Researcher: The target is a bacterial two-component system response regulator, with this sequence: MDIKRSLLIIDDEPSITKILEHFLKKDFNVIIKSDGSEGMLWLEEGNHADLIIADLHMPNLSGKEFLKVTKASNLYSEIPIIILSGSDESSERIQCLNLGADDFMVKPFNPMEVHAKINAILRRAKRYS

The starting binder is this nanobody: EVQLLESGGGEVQPGGSLRLSCAASGFTVSDSIMSWYRQAPGKQREWVSTITIMGVIAYAESVKGRFTISRDNAKNTLYLQMSSLRAEDTAVYYCAKIPSDSGRRRRRGDPKVYWGQGTLVTVKP

In silico complex, binder last:
Amino acid sequence: MDIKRSLLIIDDEPSITKILEHFLKKDFNVIIKSDGSEGMLWLEEGNHADLIIADLHMPNLSGKEFLKVTKASNLYSEIPIIILSGSDESSERIQCLNLGADDFMVKPFNPMEVHAKINAILRRAKRYS
Amino acid sequence: EVQLLESGGGEVQPGGSLRLSCAASGFTVSDSIMSWYRQAPGKQREWVSTITIMGVIAYAESVKGRFTISRDNAKNTLYLQMSSLRAEDTAVYYCAKIPSDSGRRRRRGDPKVYWGQGTLVTVKP
């Protein structure tokens, strides 16, 4: 019996989301949304995510804005969030972690590394940052 | 048809207050994720605040503690109460409706975001 965890992936680049979905769908239920507002709407409809992967730069509710909104809510604040970025700027990483992101990854990425980070985060009891 | 009409902008002294309104038609404000954005001359559009369907509220750090987002279902209107205004708050402010799928299938081809025409806020030096 296989109870799959649900992953919400928010990124407007189809090449990124197709790779992640293809690699992760064997072990996870993968939900793809193209911007932070669609991701937020999906959560507001009562849907469950065990972990969120969100692009830092998105047109409608960016990764930082999405972090602020989710972490301001008792409903969503415990959902772990990994931020993806096309930039390796130390200040951006620090800001995202301080806003409550559980991890920060730079594009391009190795899908196996993403999978390992997801598992590491889901094994931990705490989601605070 | 979804329409958003911002009003309440104007010229104000530093430290002053303004209340922006966004009158909505074609949908119910409380059934959508609603946001305020602003764009200063020569700058990219900047997120200001969001209120979600469930009532979760968040602000950009630059306005936190000075601006308050709210909505009034009876008037179907979104508000942004601005206080302690500064020169850097000068911008055109836009109301934004995030597409909603609250219990209904959203059609392909719907806009990703509905925008109002904007209202200009000028904070004098």

Modeller: All the structures and binding effects here come from computation rather than measurement.

Researcher: Numbering each chain sequentially, what do I53A and V56N do together in the binder's CDR2?

Modeller: This mutant scores far below the starting design, which remains the current lead. Originally, the backbone of binder Ile53 hydrogen-bonds to target Glu44, while binder Val56 rests against target Val69, Ala72 and Ser73. The mutant has no reliably predicted placement. Losing nonpolar surface may be the cause, but neither mutation can be blamed individually.

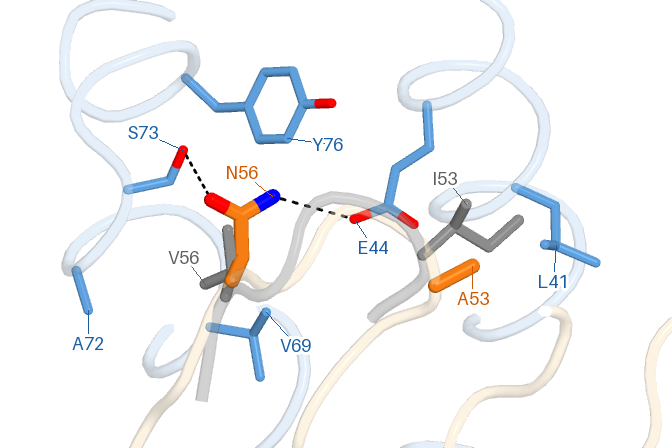
I53A and V56N are shown with old side chains in gray, new ones in orange, and target Leu41, Glu44, Val69, Ala72, Ser73 and Tyr76 in blue. The close-ups each come from a single predicted structure, whose polar contacts are dashed; the text goes by what most predictions agree on, which may be fewer bonds.

Researcher: What about I33V in CDR1 with T52S in CDR2?

Modeller: The pair is predicted to impair binding severely. In the current lead, Ile33 lies against target Met40 and Leu41, and Thr52 touches target Met40 and Glu44, hydrogen-bonding to the latter. Each mutation removes just a methyl group, yet the binding geometry becomes uncertain. That suggests a close fit matters at one or both positions.

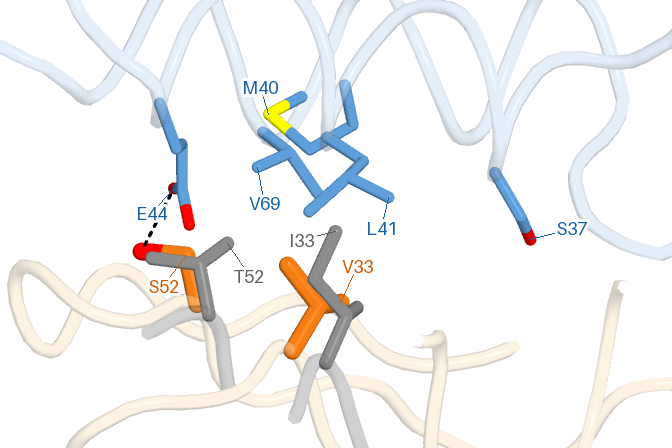
I33V and T52S appear with target Ser37, Met40, Leu41, Glu44 and Val69.

Researcher: How does V56T fare?

Modeller: It scores above the starting design and becomes the current lead. Binder Thr56 keeps the contacts with target Ala72 and Ser73 but drops Val69. Threonine has valine's shape with a hydroxyl replacing a methyl, which may suit this partly polar spot at a helix end. Elsewhere, binder Ile53 settles against target Glu44, and binder Lys112 in CDR3 gains a hydrogen bond to target Ser34 and a salt bridge to target Glu38, so some benefit may be indirect.

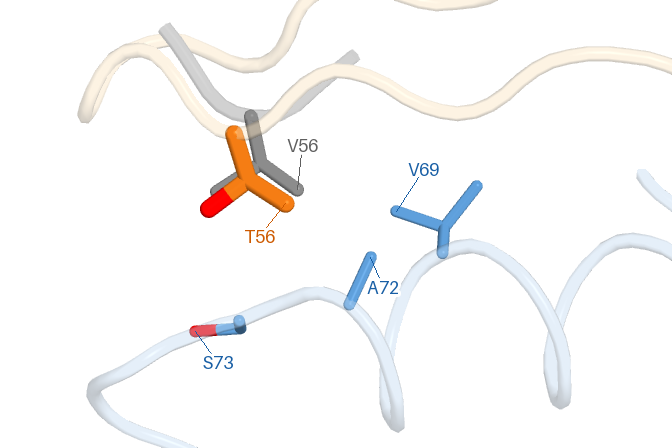
V56T is shown beside target Val69, Ala72 and Ser73.

Researcher: And T56I at the same position?

Modeller: That is predicted to impair binding, so Thr56 stays. Isoleucine reaches target Val69 and Tyr76 as well as Ala72 and Ser73, but binder Lys112 loses both its polar links. Perhaps the larger side chain shifts the binder, gaining local contact at a cost elsewhere.

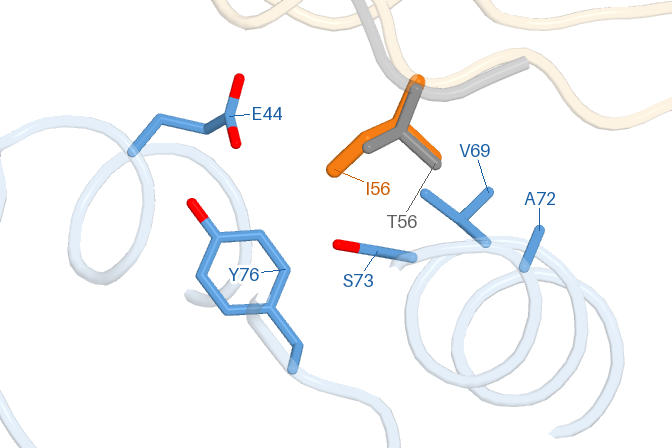
T56I appears among target Glu44, Val69, Ala72, Ser73 and Tyr76.

Researcher: What happens with I53D?

Modeller: It scores far below the current lead. Binder Ile53 both leans on target Glu44 and bonds to it through the backbone, whereas aspartate yields no dependable model of the complex. Lost nonpolar packing is a plausible cause, possibly compounded by repulsion between the two acids.

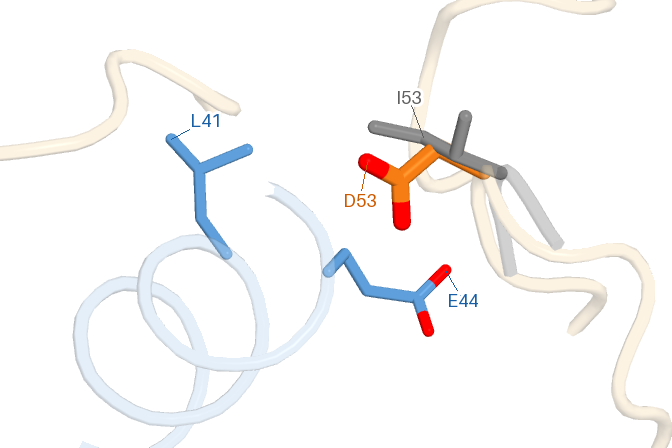
I53D is overlaid on the earlier design's pose, near target Leu41 and Glu44.

Researcher: What does M54F do, one residue along CDR2?

Modeller: The mutant scores below the current lead. Like methionine, phenylalanine touches target Glu44 and Leu75 and keeps the backbone hydrogen bond to Glu44, so the local contacts don't explain the drop. Binder Lys112 does lose its salt bridge to target Glu38, perhaps because the rigid ring alters how the binder sits.

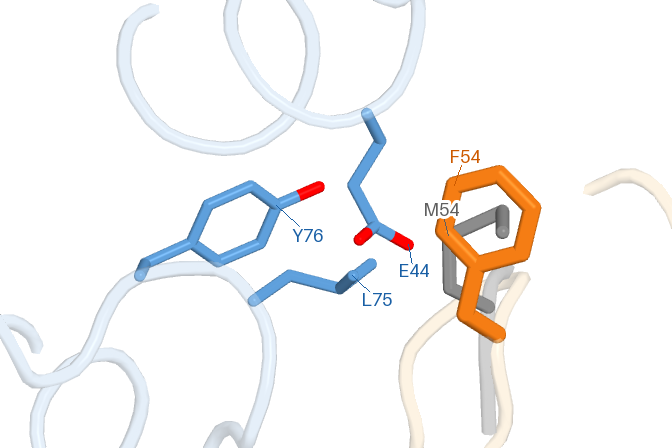
M54F is drawn with target Glu44, Leu75 and Tyr76.

Researcher: How about I53N?

Modeller: It is predicted to impair binding greatly. Where isoleucine sits against target Glu44, asparagine leaves the binder without a trustworthy placement. Since asparagine is neutral, charge alone is unlikely to explain the aspartate result. Both lack isoleucine's branched hydrocarbon.

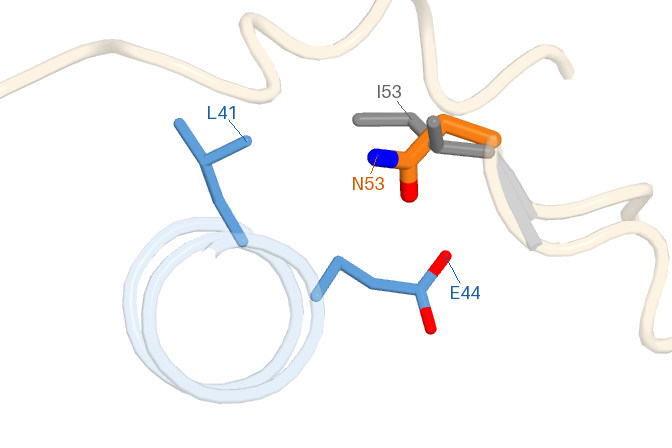
I53N is placed on the earlier design's pose, beside target Leu41 and Glu44.

Researcher: And I53N combined with R105F in CDR3?

Modeller: This also scores far below the current lead. Binder Arg105 has no stable target contact to begin with, and the mutant complex is too uncertain to interpret. I53N does similar damage alone, so all we learn about R105F is that it offers no rescue.

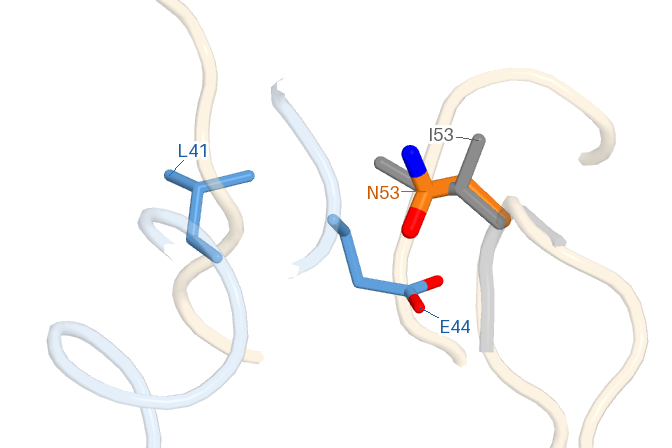
I53N from the double mutant is overlaid on the earlier design's pose, with target Leu41 and Glu44.

Researcher: What is the effect of I98L in CDR3?

Modeller: It is predicted to improve binding, and joins V56T in the current lead. Binder Ile98 touches target Ser37, while leucine reaches target Leu61 too. The side chains are the same size, but leucine branches farther from the backbone, which probably fits this spot better. The gain comes even though binder Ile53 loses its packing against target Glu44.

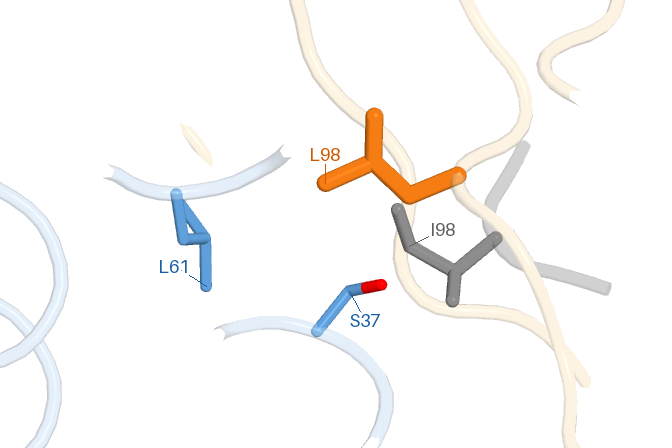
I98L is shown with target Ser37 and Leu61.

Researcher: What comes of I53Y together with R108W in CDR3?

Modeller: Together they score far below the current lead. Binder Tyr53 keeps the backbone hydrogen bond to target Glu44 and adds packing against it, while neither arginine nor tryptophan at binder position 108 engages the target consistently. These contacts don't account for the loss. The other results at position 53 cast suspicion on tyrosine, but its effect isn't isolated.

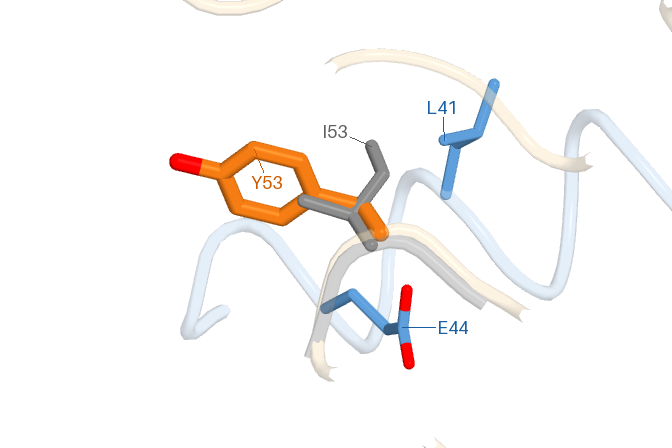
I53Y appears next to target Leu41 and Glu44.

Researcher: How do T52H and L98K fare as a pair?

Modeller: They are predicted to impair binding sharply. In the current lead, Thr52 meets target Met40 and Glu44, and Leu98 meets target Ser37 and Leu61. No convincing arrangement emerges for the mutant. Histidine may crowd its site, lysine may put a charge against nonpolar surface, or both.

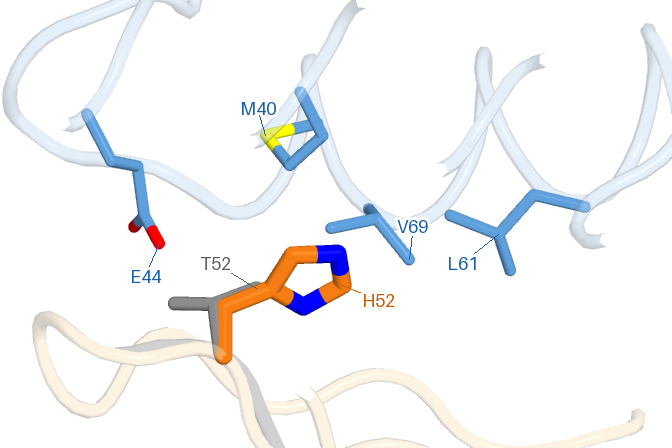
T52H is laid onto the earlier design's pose, among target Met40, Glu44, Leu61 and Val69.

Researcher: And R108I alone?

Modeller: It scores about level with the current lead and isn't carried forward. Neither side chain makes lasting contact with the target, which probably explains why swapping a charge for a hydrocarbon matters so little.

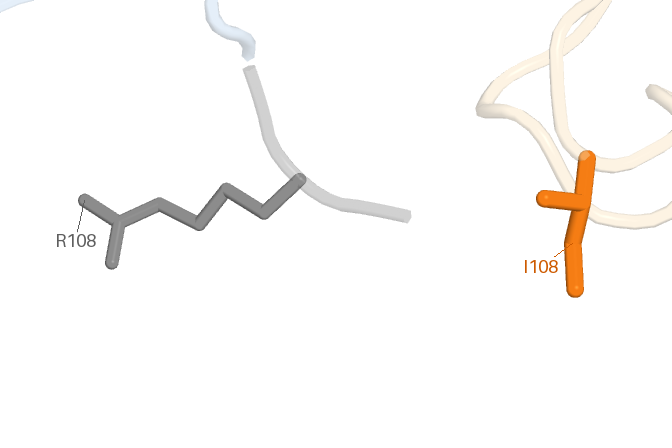
R108I is shown with the old binder laid onto the new pose and no target residue close enough to draw.

Researcher: What about T52N with R108Y?

Modeller: That mutant scores far below the current lead, and its position on the target is unresolved. Binder Arg108 has no steady contact to lose, whereas Thr52 supplies packing and a hydrogen bond to target Glu44. Asparagine can hydrogen-bond too, but has a different shape. T52N is therefore the likelier cause, though R108Y cannot be excluded.

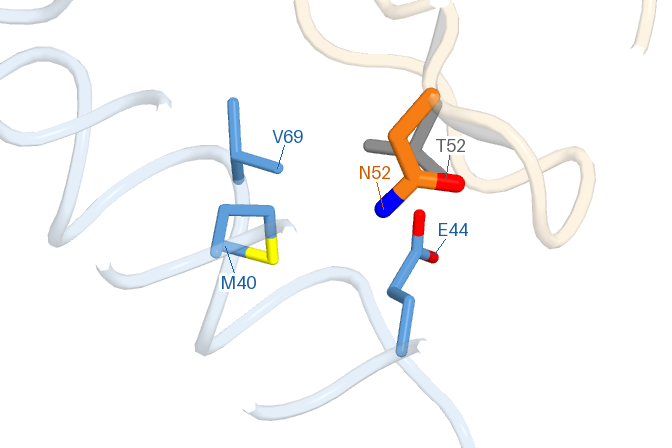
T52N is superimposed on the earlier design's pose, with target Met40, Glu44 and Val69.

Researcher: What does A58M do in CDR2?

Modeller: It is predicted to impair binding heavily. The methyl of binder Ala58 sits against Lys68 and Val69 on a target helix, and with methionine no reliable complex is predicted. There is probably too little room for a long side chain.

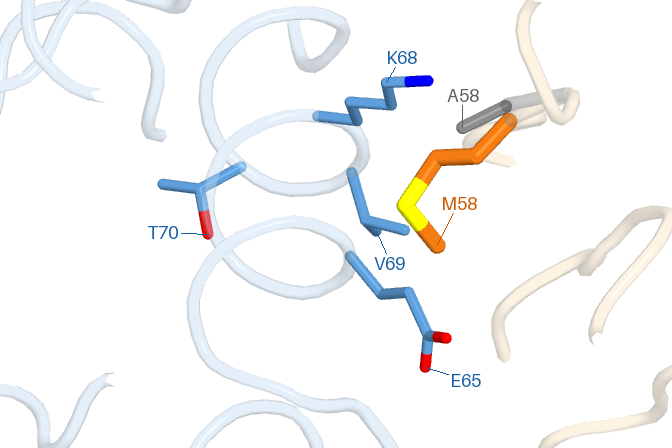
A58M is set on the earlier design's pose, beside target Glu65, Lys68, Val69 and Thr70.

Researcher: And P99S with R108K, both in CDR3?

Modeller: This pair scores above the current lead, and both mutations are kept. Binder Pro99 only grazes target Ser37, whereas serine rests against target Leu41. Binder Lys108, like the arginine, has no persistent contact. New backbone hydrogen bonds link binder Leu98 to target Ser37 and binder Gly103 to target Glu45, and binder Ile53 regains its packing on target Glu44. Removing proline's ring may let the loop settle closer, although neither mutation is assessed alone.

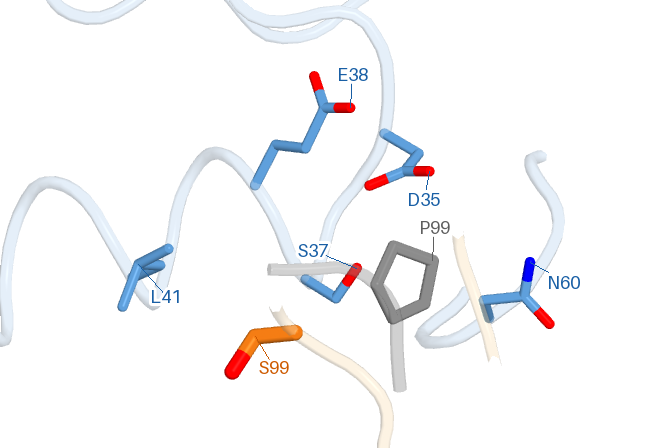
P99S is drawn with target Asp35, Ser37, Glu38, Leu41 and Asn60.

Researcher: Which design is best overall?

Modeller: The one carrying V56T, I98L, P99S and R108K. It scores far above the start, and its interface is predicted with confidence. Its sequence is: EVQLLESGGGEVQPGGSLRLSCAASGFTVSDSIMSWYRQAPGKQREWVSTITIMGTIAYAESVKGRFTISRDNAKNTLYLQMSSLRAEDTAVYYCAKLSSDSGRRRRKGDPKVYWGQGTLVTVKP

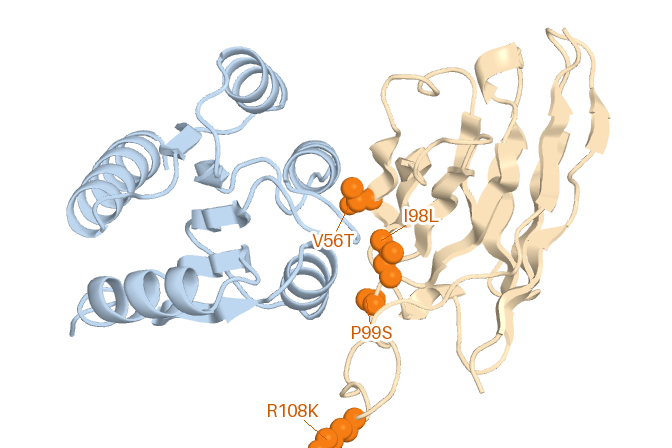
The whole final complex shows the target in pale blue, the binder in pale orange and the side chains that differ from the start as orange spheres.

Researcher: What does this target want from a binder?

Modeller: The predictions favor a close fit to the target helix bearing Met40, Leu41 and Glu44. The binder provides this with nonpolar Ile33, Ile53 and Met54 and the small, hydrogen-bonding Thr52, while its CDR2 backbone also holds target Glu44. Along the target's stretch from Glu65 to Ser73, they favor a tiny side chain at binder position 58 and a compact, polar threonine at 56, alongside the unchanged Trp47 and Thr50.

In CDR3, the favored design has Leu98 reaching target Leu61, a small serine at 99, Val113 against target Asn60, and positively charged Lys112 linking to target Ser34 and Glu38. Binder position 108 appears to contribute little directly.

The predictions argue against small polar or acidic residues at binder position 53, extra bulk at 56 or 58, phenylalanine at 54 and, less certainly, replacing Thr52. Added local contact is best judged by what happens across the whole interface.